# Substitutions in a nanobody directed at RppH_4

The target is the RppH_4 protein from Pseudomonadota.

Target sequence: MRERKAARLMVISPAKQVLLFRFVHKDGALAGRNYWATPGGGVEAGETYHSAAIRELREETGITVSGVGESVAERSFPLMLPSGETVLAIERYFVVRAPSEALSRAEWTAEETQVMADHRWWSAAELRTTTDTVWPQGLVEMLEDAGAF

Starting nanobody, numbered sequentially along the chain: QVQLVESGGGLVQAGGSLRLSCAASRRTESINFMAWFRQAPGKEREFVAKINLLSDSTTYGDSVKGRFTISRDNAEYLVYLQMDSLKPEDTAVYYCAAQEGEIWFKSARYYDYWGQGTQVTVSS

Predicted starting complex, target first:
């Protein structure tokens, strides 16, 4: 199974809410799927997890940082891509403390524009009670373990 | 139920090397992460190294990076910690630990299984 490395961003507001994007897939192998997930994306050739985290943060939120700390969690799982290919996803999670809830969509790719339907800042209480699909599982635990919640 | 047994601890002079082993009593598909922790007298338990059993992805604590190497032998249900360039501050009880599930958490409280520990003593 091909490995796909990804960096994910747990972006925390001053009010201790985490940023999630709503993904809605209308076609392809993932058609009909609707879920909330952390910002982030694949590590490109020649990148580290850290540089991918910085790049994806800027592209998806407009937030620019000079660095990120150590990742605080890792997931590995079989993942079906929109192409229909199944890969072994290896995702590392980074906490980023945002100065405000302001976001920019200026650097969204065409793919992001098509599937990223919305964003929302979530409290720990909301995450614990929601019936919506939220990825990753264990998001509240990751944030609490990191001292961000 | 999985049982973890460490071996390979002992007394070594500074600058020396040791290799610790962790044997699991059985392999389960739900255990995806194995790690080493250590605890020196009067200190909190410290993360040393982790290996992802699905991908061989590794993570190291800052104090050991570049000196220690975690690895595994898939056929024997063994995880190793190769410790090189040992220092007196590496003296501790070393624990093997395992996490079930898809998510690795660094914090010790999320580990499902623990060994009894093996003493490593580094003399100057």
């Amino acid at each position: 199974m091909r490995e796909r490395k990804a960096a994910r961003l747990m972006v925390i507001s001053p009010a201790k809410q985490v940023l999630l994007f709503r993904f809605v897939h209308k076609d392809g192998a993932l058609a009909g799927r609707n879920y909330w997930a952390t910002p982030g994306g694949g590590v490109e050739a020649g990148e580290t997890y850290h540089s991918a985290a910085i790049r994806e943060l800027r592209e998806e939120t407009g937030i620019t940082v000079s660095g990120v700390g150590e990742s605080v969690a890792e997931r590995s799982f079989p993942l079906m891509l929109p192409s229909g290919e199944t890969v072994l996803a290896i995702e590392r999670y980074f906490v980023v403390r945002a100065p405000s809830e302001a976001l920019s969509r200026a650097e969204w790719t065409a793919e992001e524009t098509q599937v990223m339907a919305d964003h929302r800042w979530w409290s720990a209480a909301e995450l614990r009670t929601t019936t919506d699909t939220v990825w990753p599982q264990g998001l509240v635990e990751m944030l609490e373990d990191a001292g961000a919640f | 139920q999985v049982q973890l047994v460490e071996s390979g601890g002992g007394l070594v002079q500074a600058g020396g090397s040791l290799r610790l082993s962790c044997a699991a009593s059985r392999r389960t598909e739900s255990i995806n992460f194995m790690a080493w922790f250590r605890q020196a007298p009067g200190k909190e338990r410290e993360f040393v190294a982790k290996i992802n059993l699905l991908s061989d992805s590794t993570t190291y604590g800052d104090s050991v990076k570049g000196r220690f190497t975690i690895s595994r032998d898939n056929a024997e249900y063994l995880v190793y910690l190769q410790m090189d360039s040992l220092k007196p501050e590496d003296t501790a009880v070393y624990y093997c630990a395992a996490q079930e599930g898809e998510i690795w958490f660094k914090s010790a409280r999320y580990y499902d299984y623990w060994g009894q520990g093996t003493q490593v003593t580094v003399s100057s």

All structures and outcomes described here are computed predictions, which real binding may not follow.

## E100K + F105L

Here E100K + F105L is examined. In the binder's CDR3, Glu100 makes no stable contact, while Phe105 rests against Glu141 and Met142 of a target helix. Predicted binding is enhanced, and this candidate becomes the working design. Leu105 keeps both contacts and Lys100 makes none, so the contacts do not explain the gain.

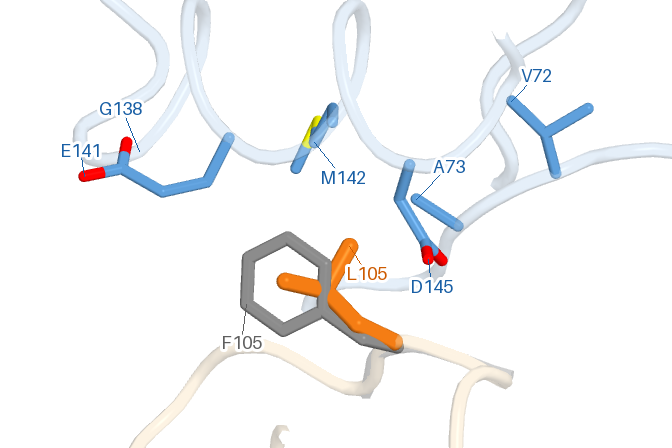
F105L near target Glu141, Met142 and Asp145, with the old side chain gray, the new one orange and target residues blue. Here and below, any dashes link polar atoms that lie close in one sampled model; the discussion ignores those that don't recur across predictions.

## F33Y

Binder Phe33, in CDR1, lies against Glu74 on a target strand. The F33Y variant is predicted to be a stronger binder than the working design and replaces it. Tyr33 hydrogen-bonds to the backbone and side chain of target Ser76, suggesting that the added hydroxyl helps in this setting.

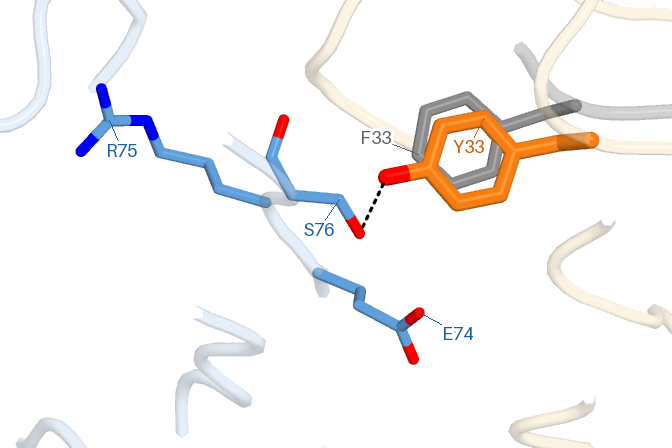
F33Y beside target Glu74, Arg75 and Ser76.

## Y33T + T58V

Binder Tyr33 bonds to target Ser76, and Thr58 in CDR2 makes a backbone hydrogen bond with target Arg92. According to the structural model, Y33T + T58V greatly decreases binding. Thr33, probably too short, finds no lasting partner, and Val58 only grazes Arg92. Binder Asn52 also loses its bond to target Glu74. Either substitution could be responsible.

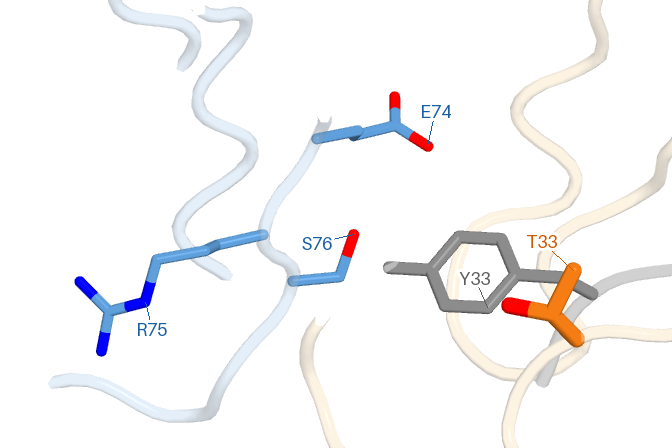
Y33T with target Glu74, Arg75 and Ser76.

## Y33H + L105Y

This candidate alters binder Tyr33, the partner of target Ser76, and Leu105, which now rests on target Met142. Predicted binding is sharply diminished. Tyr105 covers target Glu141 and Met142, but His33 lacks the Ser76 bonds, and binder Leu54 leaves target Leu88. These losses may outweigh the added packing, though neither substitution is tested alone.

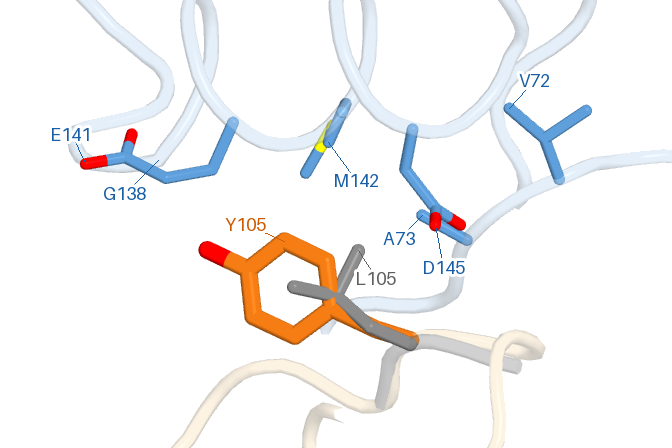
L105Y near target Glu141, Met142 and Asp145.

## Y33F + N52S

Binder Tyr33 and the CDR2 residue Asn52 both hydrogen-bond to target Ser76, and Asn52 also bonds to target Glu74. The Y33F + N52S variant is expected to bind more weakly than the working design. Phe33 and Ser52 only brush the strand, and binder Leu54 shifts from target Leu88 to Ser76. Removing both polar links at once is a likely cause.

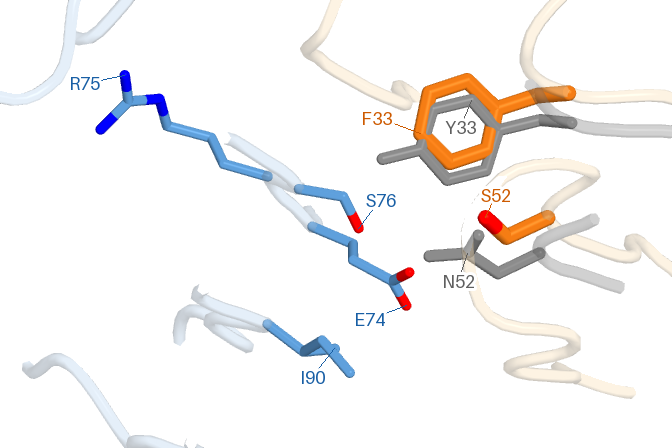
Y33F + N52S with target Glu74, Arg75, Ser76 and Ile90.

## N52Q + L105A

Binder Asn52 bridges target Glu74 and Ser76, while Leu105 contacts target Met142. In the model, N52Q + L105A decreases binding substantially. The longer Gln52 leans on Ser76 without either hydrogen bond, and the smaller Ala105 touches target Ala73 instead of Met142. Binder Tyr33 loses its bond to the Ser76 backbone and gains one to Glu74. The altered side-chain lengths may disturb the fit at both sites.

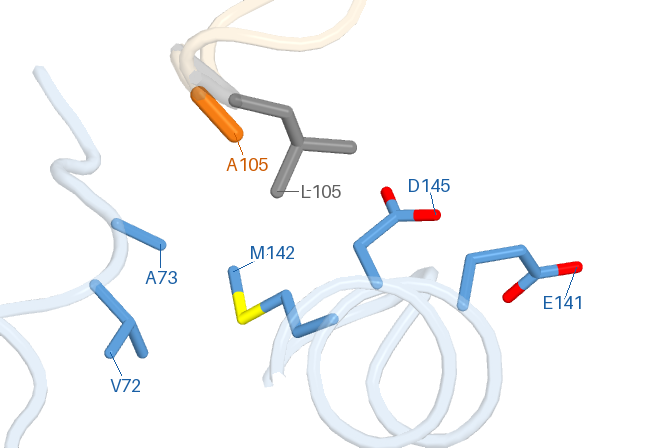
L105A near target Ala73 and Met142.

## W104K + S107H

Here two CDR3 residues are changed: Trp104, which lies against target Ala73 and Glu74 and pairs backbones with the latter, and Ser107, which hydrogen-bonds to target Asp145. Predicted binding is severely diminished. The model cannot place this candidate reliably, so its contacts are unknown. Lysine may be a poor replacement for the broad indole ring, or histidine too bulky beside Asp145.

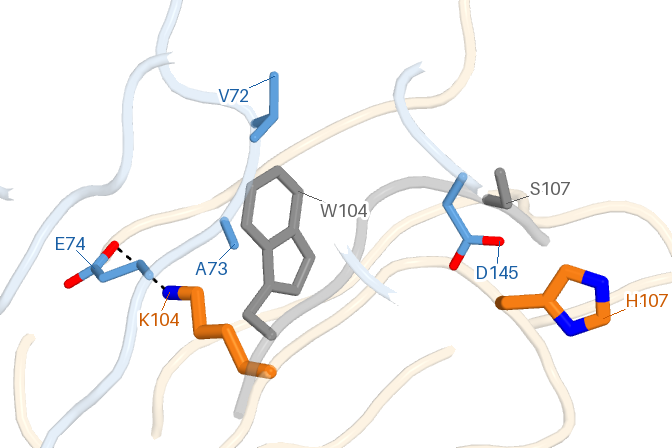
W104K + S107H with target Val72, Ala73, Glu74 and Asp145.

## S107D + Y110G

The binder's CDR3 meets target Asp145 through a hydrogen bond from Ser107 and packing by Tyr110. The S107D + Y110G variant is predicted to be a far weaker binder than the working design. No dependable arrangement of the complex emerges. Plausibly, Asp107 repels Asp145, while glycine removes a packing surface and loosens the loop.

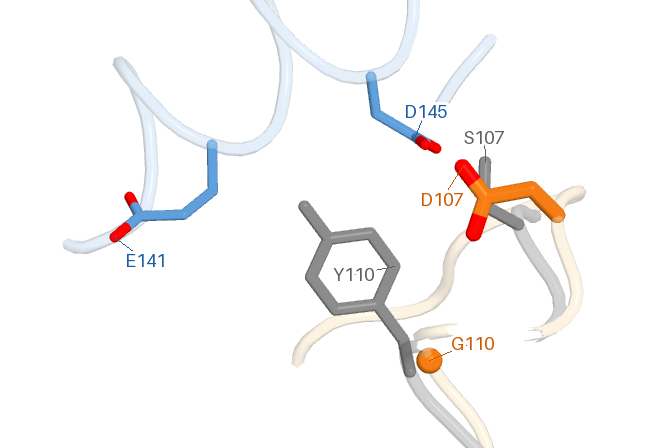
S107D + Y110G, laid onto the earlier design's pose, with target Glu141 and Asp145.

## S55D + T59P

In the binder's CDR2, Ser55 sits against target Ile90, and Thr59 lightly touches target Arg92. According to the structural model, S55D + T59P greatly decreases binding. Asp55 still meets Ile90 and Pro59 grazes target Glu74, but binder Ser57 loses its bond to Glu74 and Thr58 its bond to Arg92. Proline may distort this stretch of backbone, and a charge may sit poorly against isoleucine.

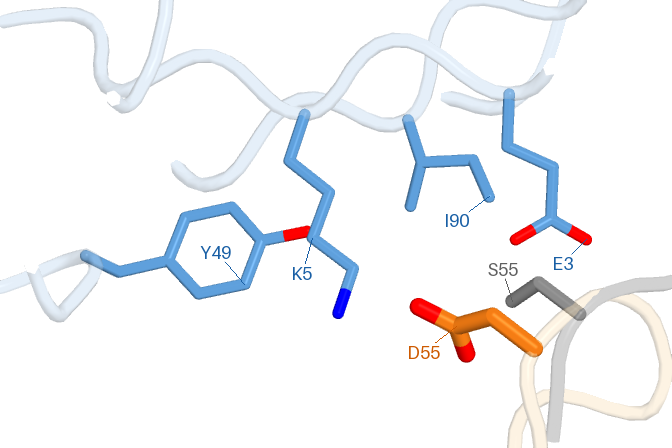
S55D with target Glu3, Lys5, Tyr49 and Ile90.

## T28D + Q99L

This candidate changes binder Thr28 in CDR1 and Gln99 in CDR3, neither of which holds a stable contact with the target. Predicted binding is enhanced, and the pair joins E100K, F105L and F33Y in the working design. Neither new residue contacts the target steadily either, so any effect, perhaps on loop shape, is presumably indirect.

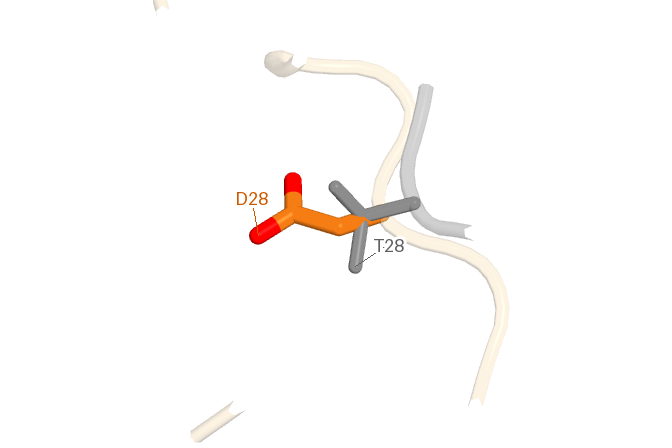
T28D, with no target residue close enough to be drawn.

## Y33F

Binder Tyr33 still makes its two bonds to target Ser76. The Y33F variant is about equal to the working design in predicted binding, and tyrosine is retained. Phe33 only skims target Glu74 and Ser76, and binder Leu105 loses a contact with target Asp145. The hydroxyl's earlier benefit therefore seems to depend on the surrounding sequence. The result also hints that N52S contributed to the decline with Y33F + N52S, although the background differs.

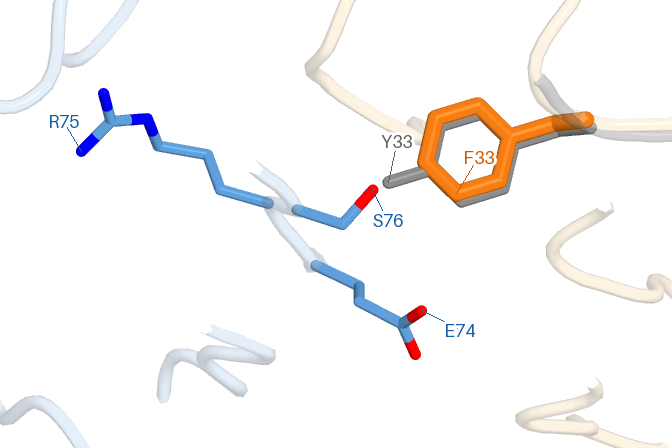
Y33F next to target Glu74, Arg75 and Ser76.

## Y33S + L105P

Binder Tyr33 engages target Ser76, and Leu105 lies against target Met142 and Asp145. In the model, Y33S + L105P decreases binding sharply. The candidate cannot be positioned with confidence. Serine keeps a hydroxyl but lacks the ring's bulk and reach, and proline may bend CDR3 beside Trp104; either could account for the loss.

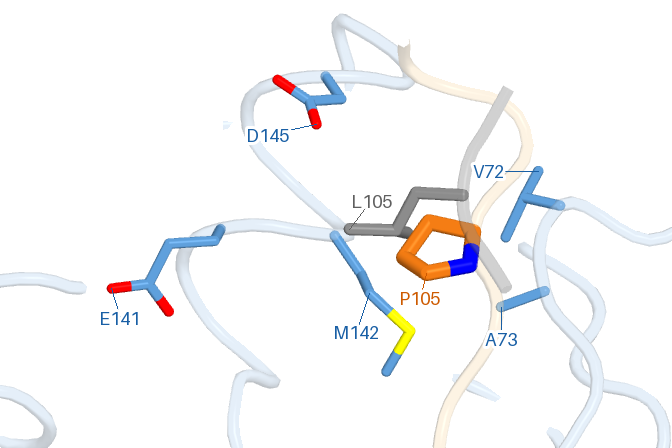
L105P near target Glu141, Met142 and Asp145.

## Y33Q + E102I

Here Tyr33, the binder's CDR1 link to target Ser76, is changed together with Glu102 in CDR3. The glutamate forms a salt bridge with target Arg75, pairs backbones with Ser76 and rests on target Phe77. Predicted binding is greatly diminished, and the complex has no reliable geometry. Isoleucine cannot form the salt bridge and glutamine supplies no ring, so both may contribute.

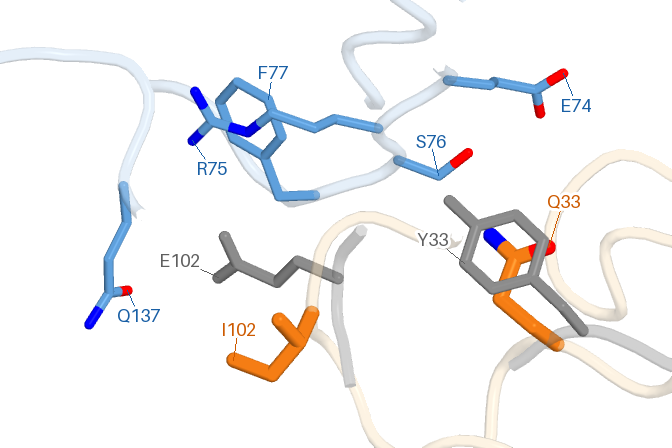
Y33Q + E102I with target Arg75, Ser76 and Phe77.

## N32Y

Binder Asn32, in CDR1, has no persistent target contact. The N32Y variant is predicted to bind much like the working design and is not adopted. Tyr32 just reaches target Ser76, while binder Ser57 loses its bond to target Glu74. This peripheral position appears to accommodate a ring without profiting from it.

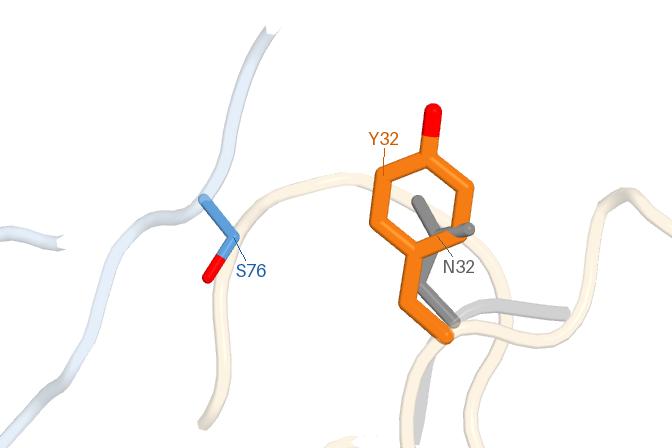
N32Y beside target Ser76.

## S57E + R109I

Binder Ser57, in CDR2, hydrogen-bonds to target Glu74 and Arg92, and Arg109 in CDR3 grazes target Asp145. According to the structural model, S57E + R109I decreases binding. Glu57 forms salt bridges with target Lys5 and Arg92 and both bonds to and packs against target Tyr49, but it also brings a negative charge close to Glu74. Ile109 makes no stable contact. Repulsion from Glu74, or removal of a positive charge near Asp145, may outweigh the new interactions.

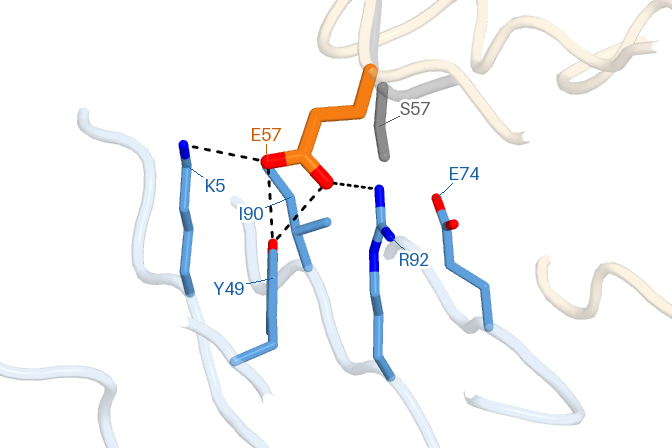
S57E among target Lys5, Tyr49, Glu74, Ile90 and Arg92.

## The resulting design and the target's preferences

The best design overall carries T28D + F33Y + Q99L + E100K + F105L. Its interface is modelled with confidence, and its predicted binding is far better than that of the starting nanobody.

Final sequence: QVQLVESGGGLVQAGGSLRLSCAASRRDESINYMAWFRQAPGKEREFVAKINLLSDSTTYGDSVKGRFTISRDNAEYLVYLQMDSLKPEDTAVYYCAALKGEIWLKSARYYDYWGQGTQVTVSS

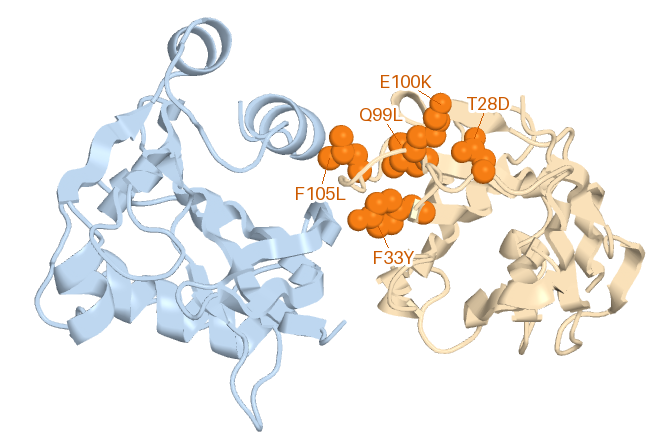
The whole final complex, with the target pale blue, the binder pale orange and side chains that differ from the start as orange spheres.

The predictions favor a binder that holds the target strand from Ala73 to Phe77 together with the helix bearing Met142 and Asp145. Along the strand, binder Glu102 and Trp104 pair with the target backbone, the former offering an acid to target Arg75 and the latter a large ring to Ala73 and Glu74. Target Glu74 takes a salt bridge from binder Lys50 and hydrogen bonds from the compact, neutral Asn52 and Ser57. Binder position 33 favors a six-membered aromatic ring, with tyrosine adding bonds to target Ser76 and phenylalanine sometimes doing as well.

At the helix, the favored arrangement sets the binder's hydrophobic Ile103 and Leu105 against Met142, and its small polar Ser107, aromatic Tyr110 and Lys106 backbone against Asp145. Elsewhere, binder Leu54 and Ser55 cover target Leu88 and Ile90, Thr58 bonds to target Arg92, and framework Lys65 pairs with target Glu70.

The predictions disfavor candidates that lose the six-membered ring at binder position 33, replace Asn52, Glu102 or Trp104, put proline at 59 or 105, or add acids at 55, 57 or 107. Each of these warnings comes from paired substitutions, so the share of any single change remains uncertain.